# Mutating a minibinder against RimM

The starting design is a 68-residue minibinder that lays a short strand alongside a strand of its target and rests its second and third helices on the neighbouring surface. The target is ribosome maturation factor RimM from Alphaproteobacteria, possibly a single domain of it.

Target sequence: MARRKPPEDSSSDWVCLGVFGAPKGVRGALRLTCFNENPAEIASFNPLHAGPGGETVSVRVIEQPKPGLLVVKVEGVADRDAAALLNGTELCVRRDALSAPDEDEFYHHDLIGMTVERLDGAMLGTVKAVFDHGAGDYLEVLQPDSRSSFMLPFTRQAVPTVDLVGRKVVAAPPEGLLDDA

Starting design: QPPGRVSLNFPKRLEKALRTESVDAVMVRHKALHRAAFSGVSEKKLEVLLEHLEQQILEAAEEVRRQQ

Folding the sequences together gives this model.
């Protein structure tokens, strides 16, 4: 008789990051009560899970009406009836996902030559070089209308997105870095 | 030798340091490294980079406190 425990039974715990609430509107959006310190980061954990060990779900943050409460769209949920089925469902991740660093590592070679744009799409220049100082990493961005460059901190705050397929860096440079007199 | 790599996970590296070092010690060391590395950058732009660094260090220190 083959009464063995399941072949994959890690000691991993599931961590609940939020609970879906009532639908918002008629196009499938839902309220989401978040338990984590920075609710807007919830989408960085995509895909999440509908309950411990549940099916994967991916969310996109639409708005935050008040602290700890979001309105989200769920991939594949297009109407109020579908959204209502998720009401009361916990939104979870494996503990490994929380303890693992969110390591976006890139080779210098892959970044050089990429276009750099602001969040609104405005062109800032092209990556000329990459600097690693041991205390932080920087992109040297050659500006399009000058022979000058600026040093862009390679941090999540200053570089929200690196699109290797599109060969594009989306940047939010610290205020004052681009002041050309 | 493997090619050079960079990571957007700089705050996690700061958190590791901040578990064993004071905020002041990390701040002094990283600012000194930045001043040496960016000696050719205008003082105005260097101050912007140092303020960004300071913000990253303080946010990492807060995260370490929260984990305790």
């Amino acid at each position: 008789m083959a009464r063995r425990k399941p072949p994959e039974d890690s000691s991993s715990d599931w961590v609940c990051l939020g609970v879906f609430g009532a639908p918002k509107g008629v196009r499938g959006a839902l309220r989401l009560t978040c338990f984590n310190e920075n609710p807007a980061e919830i989408a960085s954990f995509n895909p999440l899970h509908a309950g411990p060990g549940g099916e994967t779900v991916s969310v996109r943050v639409i708005e935050q009406p008040k602290p700890g409460l979001l309105v989200v769209k769920v991939e594949g949920v297009a109407d109020r009836d579908a959204a209502a089925l998720l009401n009361g469902t916990e939104l979870c991740v494996r503990r490994d996902a929380l303890s693992a660093p969110d390591e976006d590592e890139f080779y210098h070679h892959d970044l050089i030559g990429m276009t750099v744009e602001r969040l609104d799409g405005a062109m800032l220049g092209t990556v000329k070089a990459v600097f690693d100082h041991g205390a932080g990493d920087y992109l040297e961005v050659l500006q399009p209308d000058s022979r000058s460059s600026f040093m862009l901190p390679f941090t999540r705050q200053a570089v929200p997105t690196v699109d290797l397929v599109g060969r594009k860096v989306v940047a939010a440079p610290p205020e004052g870095l681009l002041d050309d007199a | 030798q493997p090619p050079g790599r960079v990571s957007l996970n700089f705050p996690k590296r700061l958190e590791k340091a901040l578990r064993t070092e004071s905020v002041d010690a990390v701040m002094v060391r990283h600012k000194a490294l930045h001043r040496a590395a960016f000696s050719g950058v205008s003082e105005k732009k260097l101050e912007v980079l140092l303020e960004h660094l300071e913000q990253q260090i303080l946010e990492a220190a807060e995260e370490v406190r929260r984990q305790q």

All structures and binding effects here come from computer predictions, with nothing measured. Each mutant is made from and compared with the incumbent, the best design so far. Residues are the binder's unless assigned to RimM.

## Pro3Gln + Arg66His

What do mutations near both ends do? Predicted affinity holds steady. Loop residue Pro3 rests on RimM's Tyr107, which glutamine only grazes, while position 66 in helix 3 has little contact to lose.

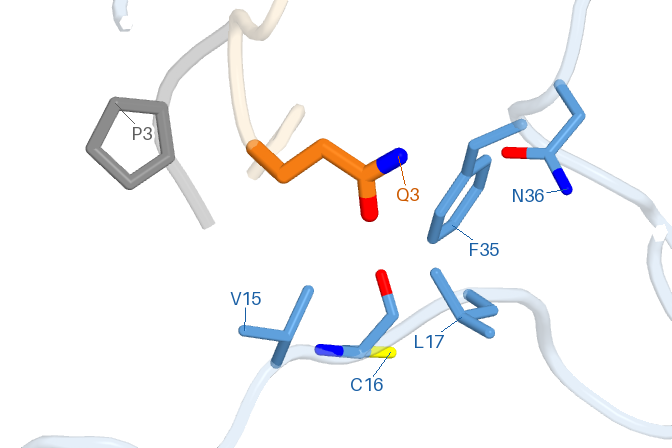
Pro3Gln overlaid near RimM's Leu17 and Asn36, with the old side chain gray, the new orange and target residues blue. Each close-up shows one of several predicted models, with close polar atoms joined by dashes; the discussion ignores those that don't recur across predictions.

## Val41Phe

Does a larger loop residue matter? Predicted binding is about the same. Phenylalanine settles against RimM's Met151, which valine only brushes, but the added contact brings no clear benefit.

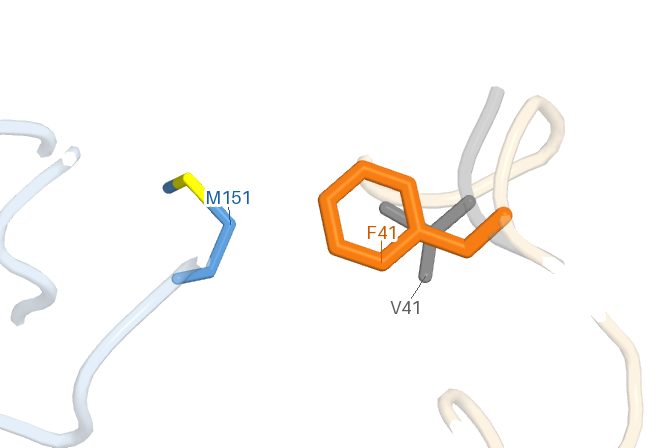
Val41Phe beside RimM's Met151.

## His34Asn + Lys44Phe + Lys45Gln

How do these helix mutations fare? They are predicted to be neutral. Asn34 keeps histidine's hydrogen bond to RimM's Tyr138 and adds others nearby. Both lysines trade salt bridges to RimM's Asp179 and Asp180 for packing contacts, so gains and losses may cancel.

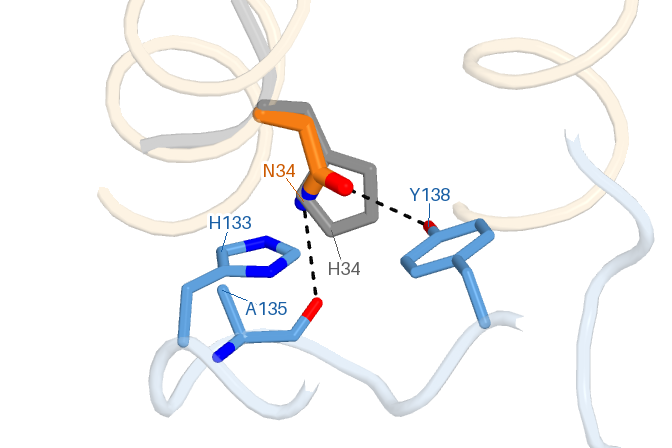
His34Asn overlaid near RimM's His133, Ala135 and Tyr138.

## Phe38Tyr + Val48Ala

What comes of adding a hydroxyl and trimming a valine? Predicted affinity decreases. Tyr38 in helix 2 keeps phenylalanine's partners, but Ala48 in helix 3 no longer reaches RimM's Pro174. Lost hydrophobic packing is a plausible cause, though neither mutation is tested alone.

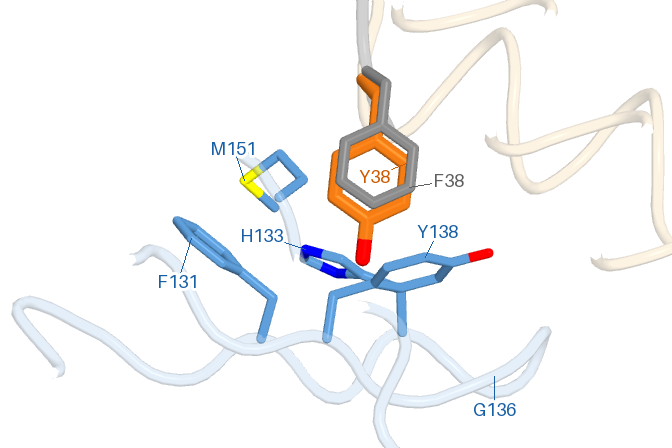
Phe38Tyr overlaid near RimM's His133, Tyr138 and Met151.

## Leu8Lys + His30Tyr + Val48Thr

How does the interface take this trio? The mutant is expected to hurt binding. Just past the strand, Lys8 loses leucine's contact with RimM's Phe106, while Tyr30 and Thr48 keep their predecessors' partners. Polar groups at 8 and 48 may be costly against largely nonpolar neighbours.

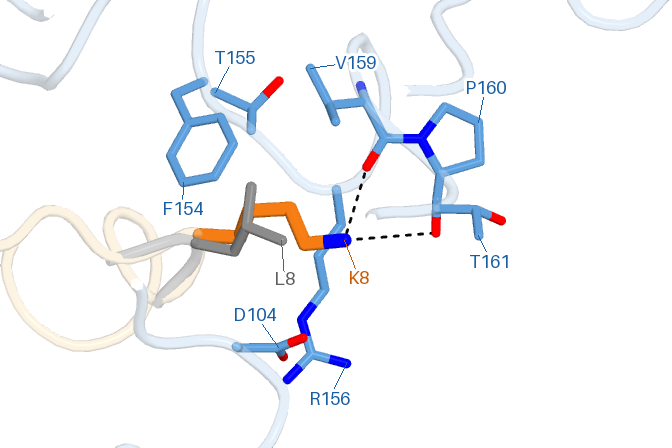
Leu8Lys overlaid near RimM's Phe154, Arg156 and Val159.

## His52Asn + Glu59Asp

What if two helix 3 side chains shrink? The result is a predicted loss. His52 lies against RimM's Pro153, Gln157 and Pro174 and hydrogen-bonds to its Thr155; asparagine retains only the Pro174 contact. The binder's Gln56 also loses its hold. Position 59 has no steady partner, making 52 the likelier cause.

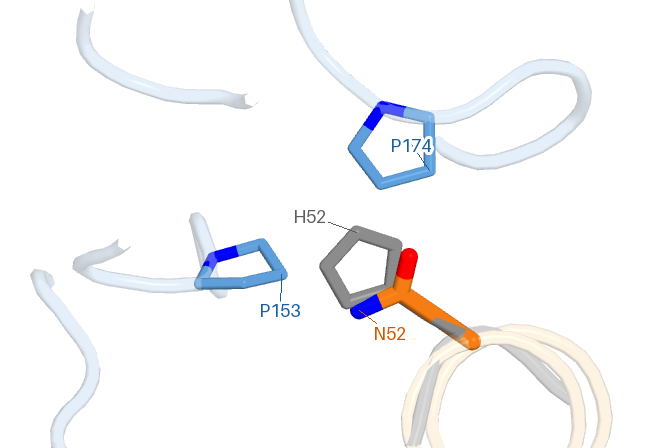
His52Asn overlaid near RimM's Pro153 and Pro174.

## Ser7His + Leu49Ile

What happens when the strand and helix 3 change together? The pair is predicted to destabilize the complex. His7 loses serine's hydrogen bond with RimM's Asp137, and Ile49 trades RimM's Pro153 for Tyr138. The binder shifts, breaking the backbone hydrogen bonds that tie Gly4 and Val6 to the target.

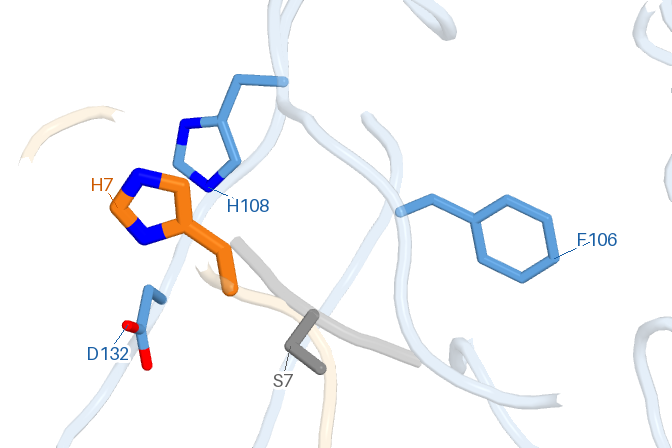
Ser7His overlaid near RimM's Phe106, His108 and Asp132.

## Ala37Arg + Val48Phe + Glu59Ser

Is there room for more bulk at 37 and 48? Predicted affinity decreases sharply. No reliable placement emerges, so the new contacts are unknown. In the incumbent, Ala37 meets RimM's His133 and Val48 meets its Pro174 loop; larger side chains may crowd either site.

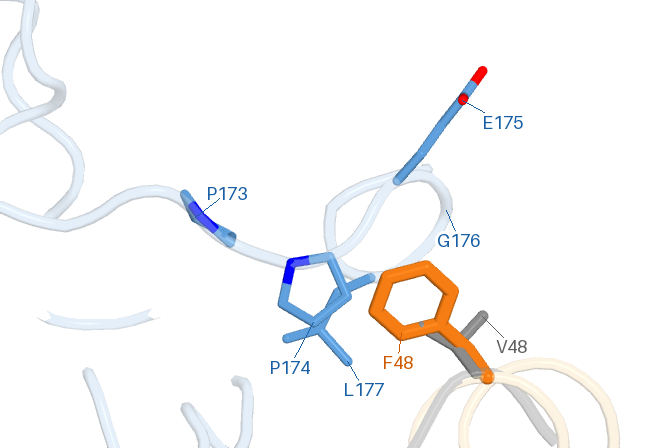
Val48Phe laid onto the incumbent's pose near RimM's Pro174, Gly176 and Leu177.

## His34Leu + Lys45Arg

What do leucine and arginine do in these helix positions? They bring a predicted gain, and this mutant becomes the incumbent. Leu34 lies against RimM's Tyr138 without histidine's hydrogen bond. Arg45 keeps the salt bridge to RimM's Asp180 and adds hydrogen bonds to the backbone of its Ser149 and Leu177. Arginine's broad charged group can serve several partners at once, which may help, though either mutation could be responsible.

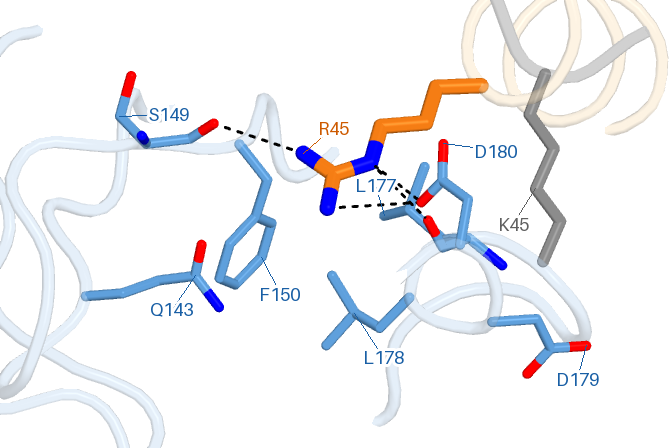
Lys45Arg among RimM's Ser149, Leu177 and Asp180.

## Pro2Ala + Lys44Met + His52Arg

How does the new incumbent respond to these mutations? A large predicted loss follows, and the complex cannot be modelled with confidence. Beforehand, Pro2 touches RimM's Phe35 and Lys44 hardly engages. His52 is closely surrounded, so a long, charged replacement is the main suspect.

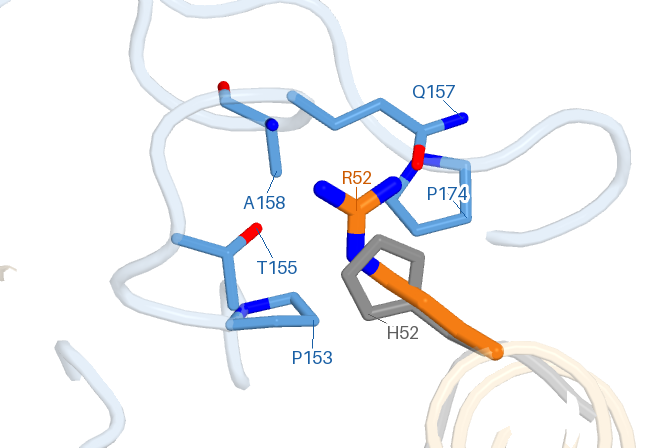
His52Arg laid onto the incumbent's pose near RimM's Pro153, Thr155 and Pro174.

## Glu15Val

Does a helix 1 residue outside the interface matter? Predicted affinity increases, and Val15 is carried forward. Neither side chain steadily touches the target, so direct contacts do not explain this. Elsewhere, Arg13 switches its salt bridge from RimM's Asp137 to Asp132, and Leu53 meets RimM's Ala135 as the binder's Phe10 leaves it.

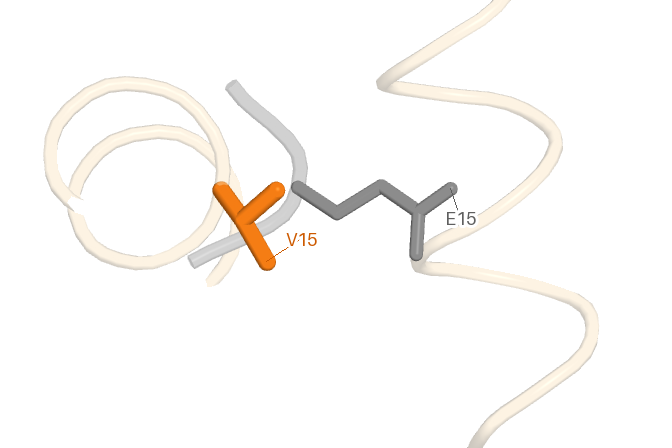
Glu15Val, with no target residue close enough to draw.

## Arg5Met + His30Leu + Phe38Trp

What does a more hydrophobic face do? It is expected to hurt binding. In the strand, Met5 stays against RimM's Glu105 but cannot form arginine's salt bridge. Leu30 still meets RimM's Ala135, and Trp38 additionally reaches its Phe131. The lost charge pair may outweigh the extra packing.

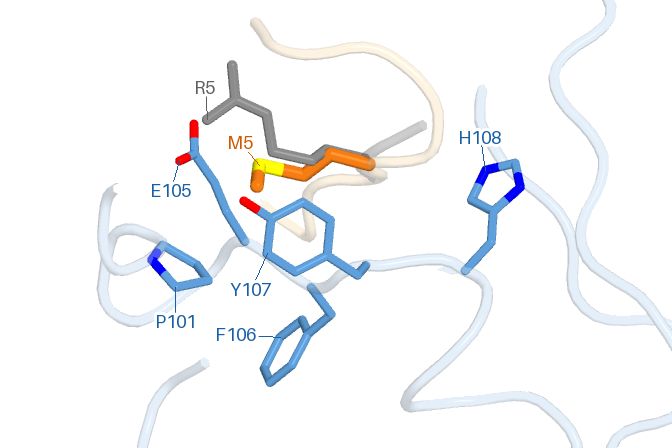
Arg5Met beside RimM's Pro101, Glu105 and Tyr107.

## Pro3His + Gly4Arg + Ser42Leu

What follows from changing three loop residues? The mutant is predicted to stabilize the complex and takes over as incumbent. Arg4 keeps glycine's backbone hydrogen bond with RimM's His108, leans on that residue and adds a salt bridge to RimM's Asp132. His3 and Leu42 make little or no contact, so Arg4 is the probable contributor.

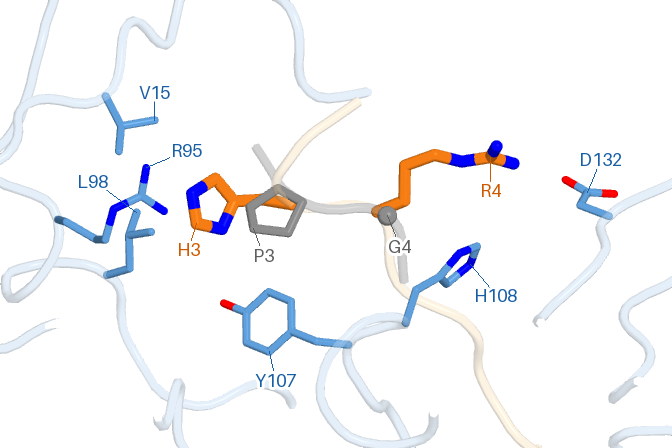
Gly4Arg and Pro3His overlaid near RimM's Tyr107, His108 and Asp132.

## His3Ile + Leu33Tyr + Arg45His

How do mutations spread over a loop and two helices fare? Predicted affinity decreases. Ile3 gains contacts, including RimM's Leu17 and Leu98, but Tyr33 loses RimM's Gly134. His45 reduces the salt bridge with RimM's Asp180 to a hydrogen bond and drops the bond to its Leu177 backbone, perhaps because histidine is shorter and mostly uncharged.

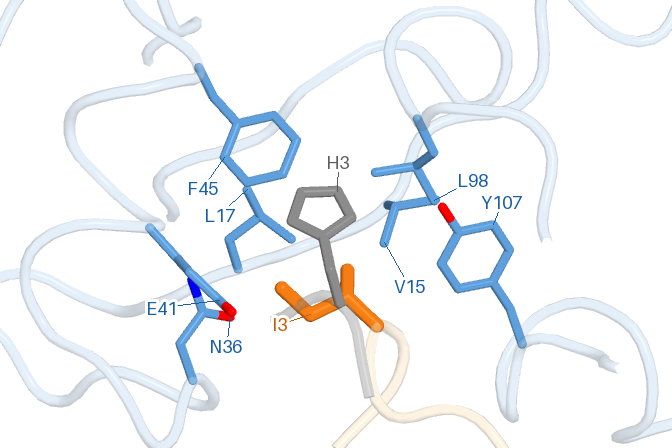
His3Ile overlaid near RimM's Leu17, Asn36 and Leu98.

## Gln1Leu + Phe38Leu

What about leucines at the N-terminus and in helix 2? Predicted affinity is essentially unchanged, and the incumbent stays. Leu1 sits more fully on RimM's Phe35, while Leu38 keeps RimM's His133 and Met151 but loses its Tyr138. The effects may offset each other.

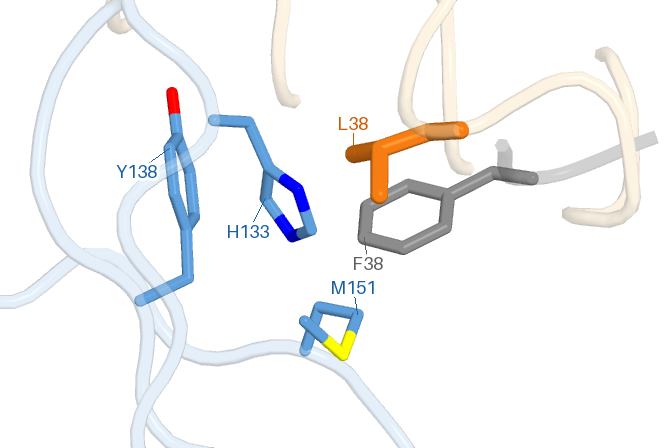
Phe38Leu beside RimM's His133, Tyr138 and Met151.

## Asn9Ser

Does a smaller polar residue suit the loop after the strand? The mutation gives a predicted loss. Asn9 hydrogen-bonds to RimM's Arg156, whereas serine only skims RimM's Asp104, probably lacking the reach to keep that bond.

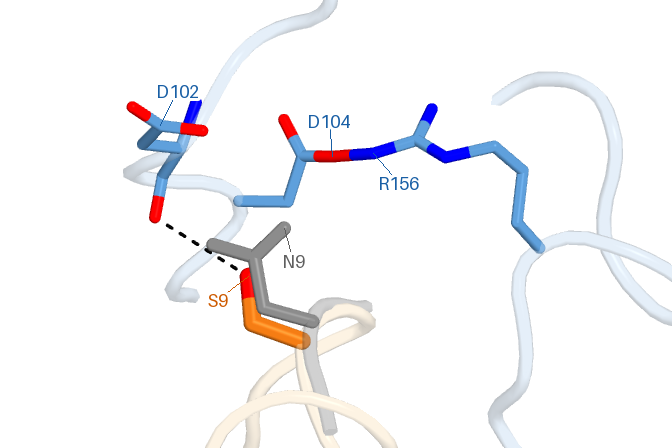
Asn9Ser near RimM's Asp104 and Arg156.

## What RimM wants from a binder

The best design carries Pro3His + Gly4Arg + Glu15Val + His34Leu + Ser42Leu + Lys45Arg. It shows a large predicted gain over the start, with a confidently modelled interface.

Final design: QPHRRVSLNFPKRLVKALRTESVDAVMVRHKALLRAAFSGVLEKRLEVLLEHLEQQILEAAEEVRRQQ

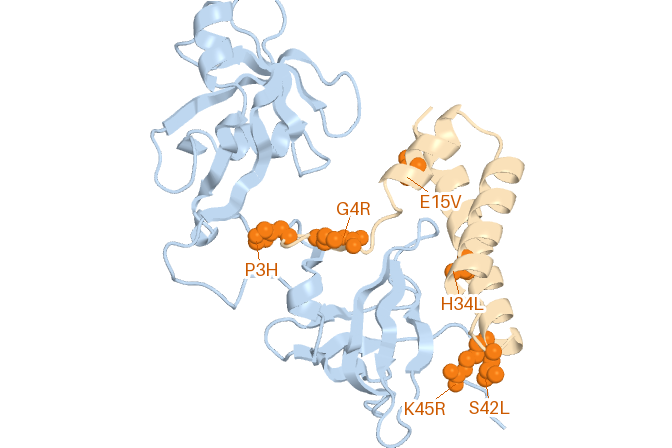
The final complex, with RimM pale blue, the binder pale orange and side chains that differ from the start as orange spheres.

The predictions favor backbone pairing from binder positions 4, 6 and 8 to RimM's His108, Phe106 and Asp104, with hydrophobic side chains at 6 and 8. They also favor arginines at 4, 5 and 45, facing RimM's Asp132, Glu105 and Asp180, and asparagine at 9.

On the helices, the favored pattern is leucine at 34 and 49, alanine at 37, phenylalanine or possibly leucine at 38, valine at 48 and histidine at 52, with valine at 15 outside the interface. The predictions argue against disturbing the strand pairing, putting charge at 8, resizing 48 or replacing His52. Most of these preferences are inferred from combined mutations; those at 9 and 15 rest on single ones.